# A nanobody against a mycobacterial NTF2 family protein

The target was a nuclear transport factor 2 family protein from Mycobacterium sp. URHB0044.

Target sequence: MGTTGWTEMSIDQTVTDYFSAVENGDFDALDRIYDANVRIWHNFSGATQPRDVNIDTLRQVSEEGSLNYAVLERRIVGDRVIQRHNVHFTSRAGATVTMPAAIFITVDNGRITEIDEYVDGAQASNVLTRLR

Starting nanobody, numbered sequentially along the chain: QVQLQESGGGLVQAGGSLRLSCAASGRIYIVLRMGWYRQAPGKERELVATISFFGLIDYADSVRGRFTIARDNAKNTVYLQMNSLNPEDTAVYYCNADVQLVDERGSYDYWGQGTQVTVSS

Predicted structure:
Amino acid sequence: MGTTGWTEMSIDQTVTDYFSAVENGDFDALDRIYDANVRIWHNFSGATQPRDVNIDTLRQVSEEGSLNYAVLERRIVGDRVIQRHNVHFTSRAGATVTMPAAIFITVDNGRITEIDEYVDGAQASNVLTRLR
Amino acid sequence: QVQLQESGGGLVQAGGSLRLSCAASGRIYIVLRMGWYRQAPGKERELVATISFFGLIDYADSVRGRFTIARDNAKNTVYLQMNSLNPEDTAVYYCNADVQLVDERGSYDYWGQGTQVTVSS
Repeated sequence: MGTTGWTEMSIDQTVTDYFSAVENGDFDALDRIYDANVRIWHNFSGATQPRDVNIDTLRQVSEEGSLNYAVLERRIVGDRVIQRHNVHFTSRAGATVTMPAAIFITVDNGRITEIDEYVDGAQASNVLTRLR
Repeated sequence: QVQLQESGGGLVQAGGSLRLSCAASGRIYIVLRMGWYRQAPGKERELVATISFFGLIDYADSVRGRFTIARDNAKNTVYLQMNSLNPEDTAVYYCNADVQLVDERGSYDYWGQGTQVTVSS
């Protein structure tokens, strides 16, 4: 395995650790994985979030339910991960919503410096609430 | 920093229908939850319906089966389709949103100015 393969394994592990931290609600891990100047953008906002604001958003989401990521495809191109996945949100009441997404993640020295995520939220609006 | 603009209220005969809209504007990162409350004269404000960004819906028992809530996340807009209206539905209807702002921690509740719905016999 060449030198490029070792760098790609490190980038892959950083991104895998990121998704595990989100799924587990491990916000201390997210604080370590994010670069201090990370920029996080989602298509539904049109704006970027800095590190601490993004972590707080994820904390608020975790209070309403849990996130799970089903990876469909991941490719590493230079310092960037390009991934297609399904985001599964399960509410505290057990209702589940699935949102297809594509994400671009830039990694530098084992830290995430940029996230751009395109989430298809159209299917979420069709999910029926559980019986009260 | 965020404005909620309701529309669609008015006068309708019993058995009729109305559709309310509410659009949120401002420095919004995500609208976590949107919904409708109503207040009839002499009564306390009560929940009508809410819908989360993820599409999780809650209805008051008094409107279940007659009202439908939906949202368009791209426009930060919530809609309330009100069918089979009766005089007891007469109230001022208020849009409410729980909003995460750009560059700020936490979320904030915002309220619209209200739109009158009047259902005549």

All structures and binding effects described here were computed, and none was measured.

## CDR2 and CDR3 at the target's loop and helix

With Phe53Asp/Leu101Ala in place, the binder was predicted to fall far below the starting design. Phe53 in CDR2 had rested against Phe44 in a target loop, while Leu101 in CDR3 only grazed target Val53. The mutant had no reliable pose. Putting a carboxylate against an aromatic ring was the likelier culprit, although the swaps were not separated.

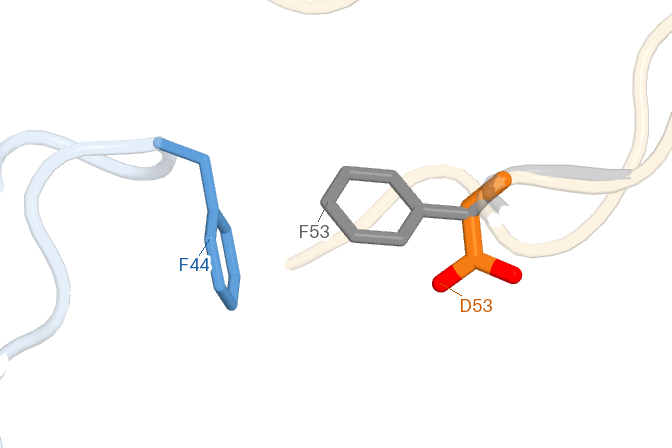
Phe53Asp laid onto the earlier pose beside target Phe44, with the old side chain gray, the new one orange and the target's residues blue. These views use one predicted model apiece and draw its polar contacts as dashes; the text follows the consensus of the predictions, so the two can differ.

Gln100Leu rendered the binder more potent than the start in the prediction, and this mutant became the current lead. The CDR3 glutamine had hydrogen-bonded to Thr57 and Gln60 on a target helix, and leucine packed against the same residues. Binder Ser107 lost its hydrogen bond to target Gln60, but binder Tyr29 and Leu32 gained packing against target His42 and Glu64, respectively. Exposed hydrogen bonds compete with water, so covering this patch with a nonpolar side chain may have been worth more.

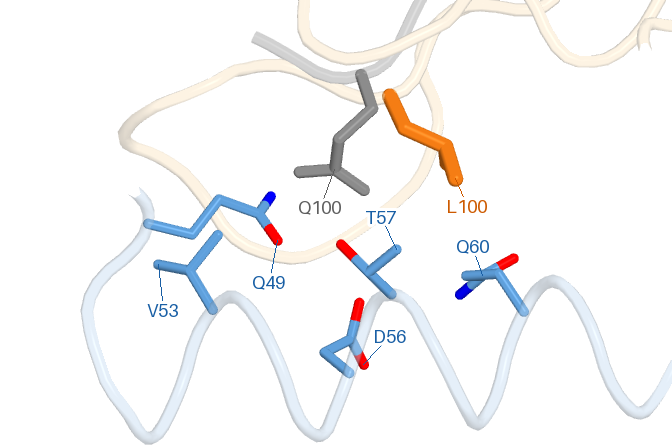
Gln100Leu among target Gln49, Val53, Asp56, Thr57 and Gln60.

For Tyr59Asn/Arg105His, the predicted call was reduced binding relative to the current lead. Neither residue at CDR2 position 59 made a lasting target contact. In CDR3, histidine kept the arginine's contacts with target Val53 and Asp56 and added Asp52. Binder Leu56 reached target Val97, while binder Leu32 left target Glu64. A mostly neutral histidine may have suited the aspartates less well, though losing Tyr59 could also have mattered.

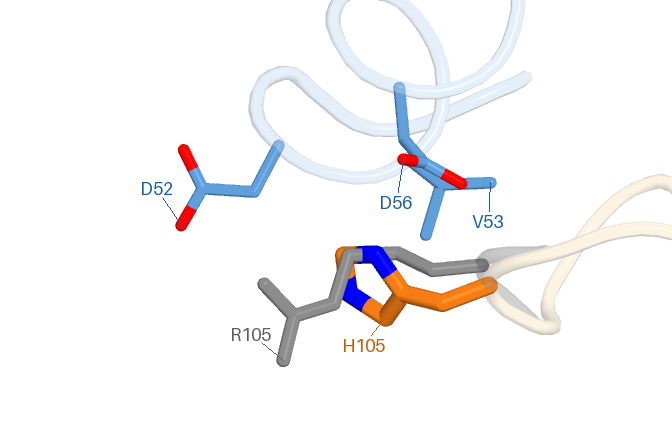
Arg105His beside target Asp52, Val53 and Asp56.

Put simply, Arg33Lys/Leu101Met made the modelled binder stick less tightly than the current lead. Arg33 in CDR1 had formed a salt bridge with target Glu64, which the shorter lysine scarcely reached. Binder position 101 kept its hydrogen bond to target Gln49, made through the backbone. Binder Leu100 lost target Thr57, and framework Thr68 picked up target Leu131. The broken salt bridge was a plausible cause, but was not tested alone.

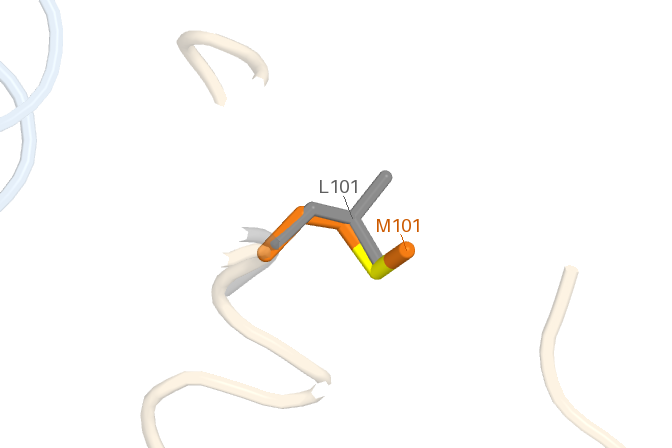
Leu101Met, with no target residue close enough to be drawn.

## CDR1 and CDR3 along the target's His42–Gln49 segment

With Tyr29Asp in place, the binder was predicted to underperform the current lead by a wide margin. This CDR1 tyrosine had hydrogen-bonded to target His42 and nestled against His42, Phe44, Ser45, Gln49 and Thr57. With aspartate, no dependable pose emerged. A short, charged side chain probably could not fill the ring's space and would have been costly to bury.

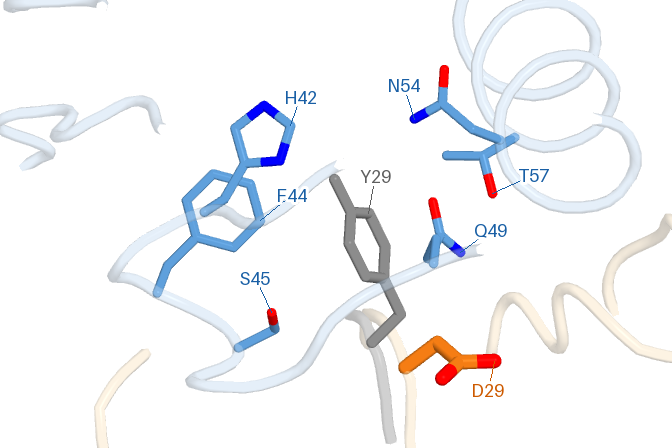
Tyr29Asp laid onto the earlier pose, near target His42, Phe44, Ser45, Gln49 and Thr57.

Tyr29Asp/Leu101Phe left the binder far less potent than the current lead in the calculation. Again the complex could not be placed with confidence, so the fate of the backbone bond from binder residue 101 to target Gln49 was unknown. A new ring in CDR3 evidently did not compensate for the one removed from CDR1.

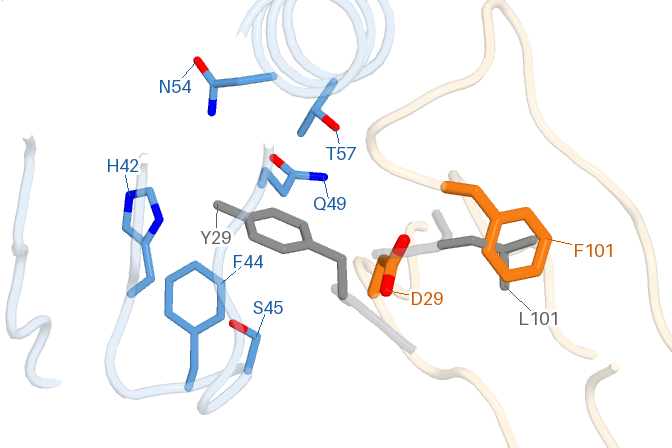
Tyr29Asp/Leu101Phe laid onto the earlier pose, near target His42, Phe44, Gln49 and Thr57.

Next came Val102Gly/Gly106Arg, and the prediction was much weaker binding than the current lead. In CDR3, Val102 had leaned on target Ala47, and the Gly106 backbone had hydrogen-bonded to target Asp56. The mutant's pose was uncertain. Removing the valine side chain could have cost packing, and arginine could have disfavored a backbone shape available to glycine.

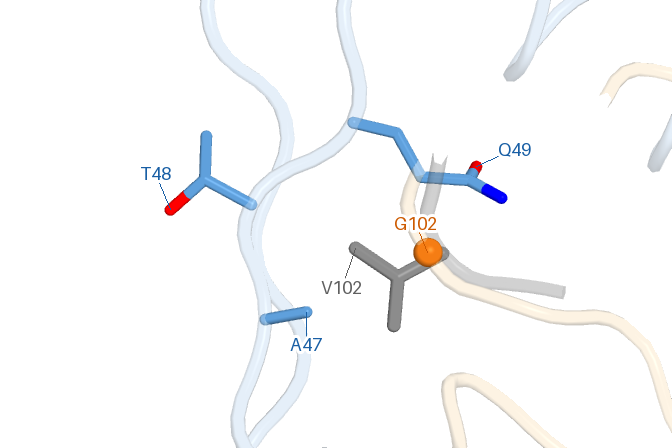
Val102Gly beside target Ala47, Thr48 and Gln49.

## CDR2 and the edge of CDR3

Ser52Tyr/Tyr59Leu made the binder hold on far less tightly than the current lead, according to the model. Neither CDR2 position had touched the target consistently, yet the mutant had no convincing pose. The contacts did not explain this, though crowding by the new tyrosine or a disturbed CDR2 was conceivable.

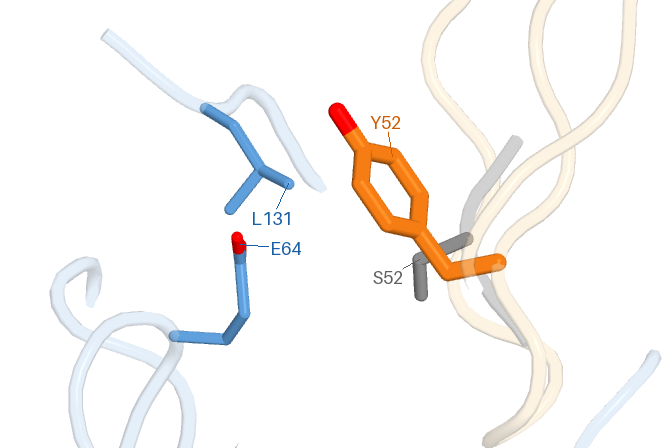
Ser52Tyr with target Glu64 and Leu131.

With Ile51Val/Ser107Met in place, the binder was predicted to outperform the current lead, and both swaps were carried forward. Position 51 in CDR2 had no persistent target contact before or after, and methionine in CDR3 only brushed target Gln60, as serine had. The contacts offered no explanation, and neither swap could be credited alone.

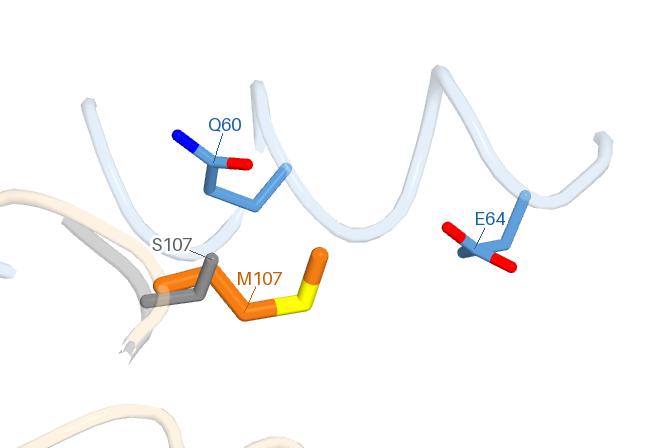
Ser107Met near target Gln60 and Glu64.

## CDR1 and CDR2 around target Phe44 and Phe89

Tyr29Arg rendered the binder much less potent than the current lead in the prediction. The tyrosine's contacts around target His42 and Phe44 gave way to a salt bridge with Asp56, a hydrogen bond to Thr57 and packing against Val53, all on the target helix. The pose shifted, and binder Leu32, Leu101 and Val102 lost their respective holds on target Glu64, Gln49 and Ala47. The new salt bridge apparently could not replace a ring that seated the wider interface.

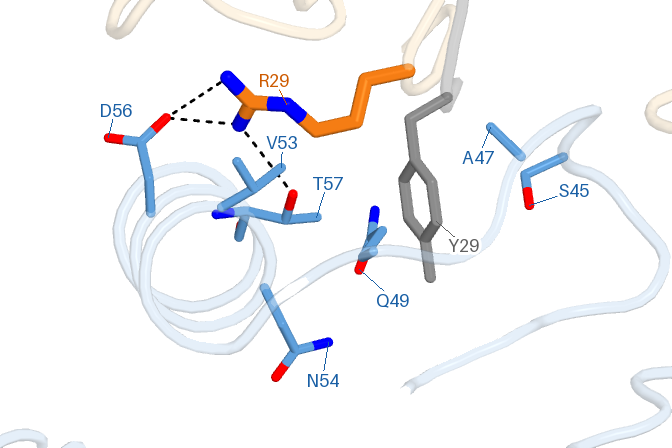
Tyr29Arg among target Gln49, Val53, Asp56 and Thr57.

For Ile30Met/Leu56Ile, the predicted call was enhanced binding, and this mutant took over as the current lead. Met30 in CDR1 lay against target Phe44, as isoleucine had. In CDR2, Leu56 had packed against target Phe89 and Val97, whereas Ile56 merely skimmed Ser91, Ala95 and Val97. Framework Tyr79 gained contact with target Leu128. The flexible methionine may have fitted the ring better, or the framework may have settled closer, but the swaps were not tested separately.

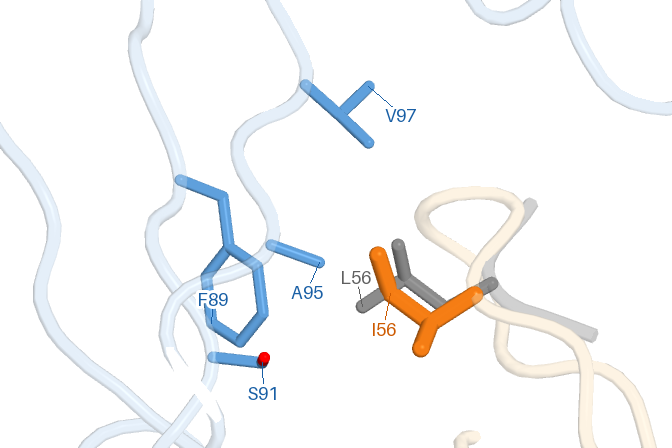
Leu56Ile beside target Phe89, Ser91, Ala95 and Val97.

In short, Tyr29Phe/Phe53Ile loosened the predicted grip relative to the current lead. Binder Phe29 preserved the ring's packing but, lacking a hydroxyl, lost the hydrogen bond to target His42. Binder Ile53 gave up target Phe44 and only grazed Ala124. Contacts from binder Phe54, Gln81 and Leu101 to target Val61, Leu131 and Gln49, respectively, also disappeared. Keeping a ring at position 29 may explain why the loss was milder than with aspartate or arginine there.

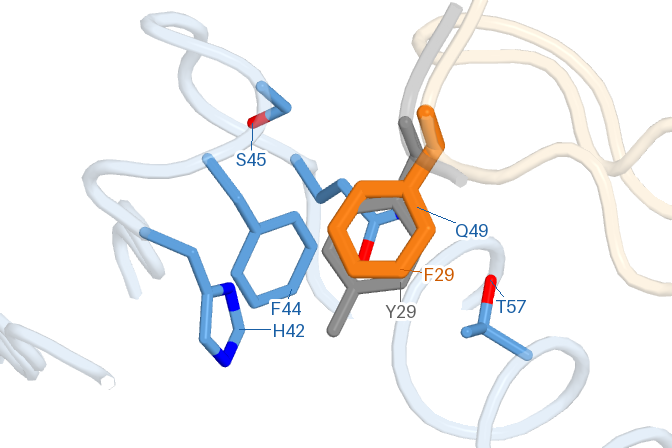
Tyr29Phe among target His42, Phe44, Ser45, Gln49 and Thr57.

## The target's Asp52–Glu64 helix and neighboring loop

With Glu104Arg/Arg105Pro in place, the binder was predicted to roughly match the current lead, which was retained. CDR3 position 104 hardly touched target Val53 with either charge. Proline kept contact with target Asp56 but lost the arginine's salt bridge to Asp52 and packing against Val53. Either those contacts mattered little, or the neighboring new arginine compensated by keeping positive charge near the aspartates.

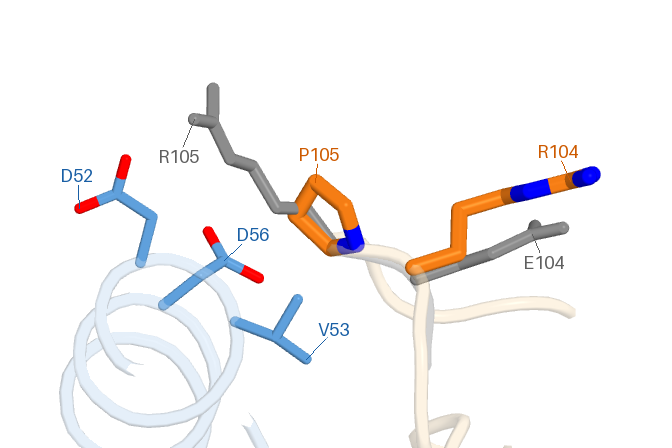
Glu104Arg/Arg105Pro beside target Asp52, Val53 and Asp56.

Tyr29Val/Phe53Asp left the binder far less potent than the current lead in the model, with no trustworthy pose. The swaps removed binder rings that had pressed against target Phe44, along with the hydroxyl that bonded to target His42. Either could have been responsible, given the earlier losses involving these positions.

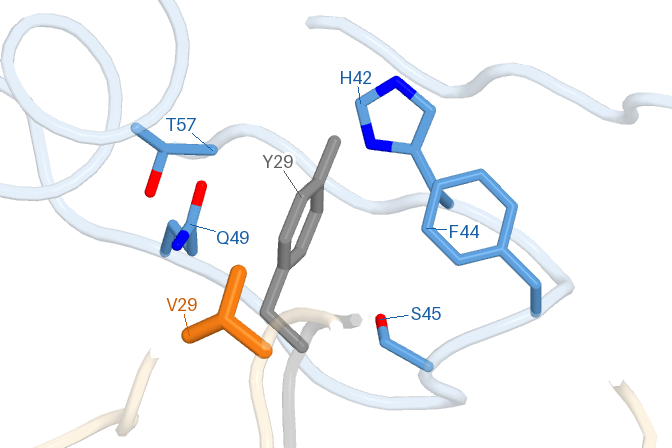
Tyr29Val laid onto the earlier pose, near target His42, Phe44, Ser45, Gln49 and Thr57.

For Leu32Asn, the predicted call was sharply reduced binding against the current lead. The CDR1 leucine had packed against target Glu64, and asparagine yielded no well-defined complex. Leucine probably covered the nonpolar stem of the glutamate, beside its salt bridge with binder Arg33, a job poorly suited to a polar amide.

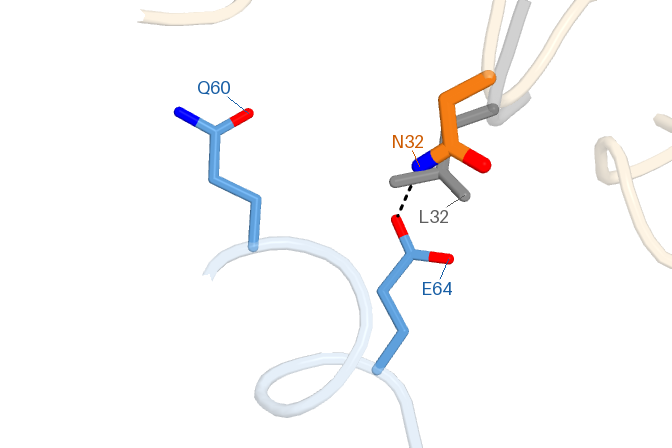
Leu32Asn near target Gln60 and Glu64.

## The whole interface

The best design combined Ile30Met/Ile51Val/Leu56Ile/Gln100Leu/Ser107Met. It was predicted to bind far better than the start, with a confidently modelled interface.

Final sequence: QVQLQESGGGLVQAGGSLRLSCAASGRIYMVLRMGWYRQAPGKERELVATVSFFGIIDYADSVRGRFTIARDNAKNTVYLQMNSLNPEDTAVYYCNADVLLVDERGMYDYWGQGTQVTVSS

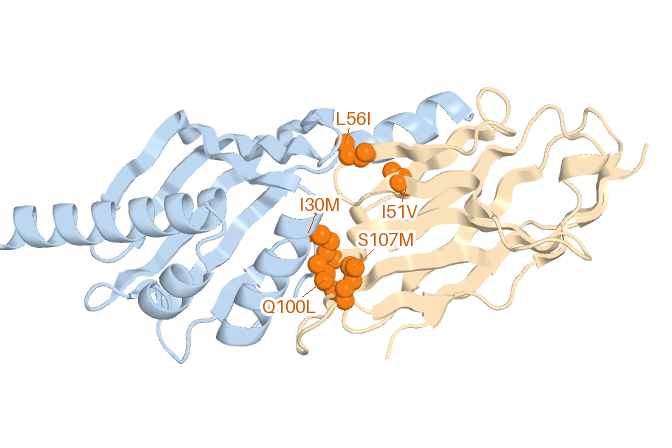
The final complex, with the target pale blue, the binder pale orange and side chains that differ from the start as orange spheres.

The predictions favored a binder anchored by Tyr29, with its ring and hydrogen bond at target His42, and by nonpolar Leu32 at target Glu64. Leucine was preferred over glutamine at binder position 100, against target Gln60. Single swaps supported each of these choices.

Paired swaps suggested, less firmly, keeping aromatic Phe53 with Met30 against target Phe44, Arg33 opposite target Glu64, and Val102 and Gly106 in CDR3. In the final model, binder Phe54 met target Val61, Phe89 and Met99, and the framework covered target Val127, Leu128 and Leu131, but those binder positions were never varied. Binder positions 104 and 105 tolerated a joint change. Above all, the predictions argued against small or charged residues in place of the rings at 29 and 53, and against a polar residue at 32.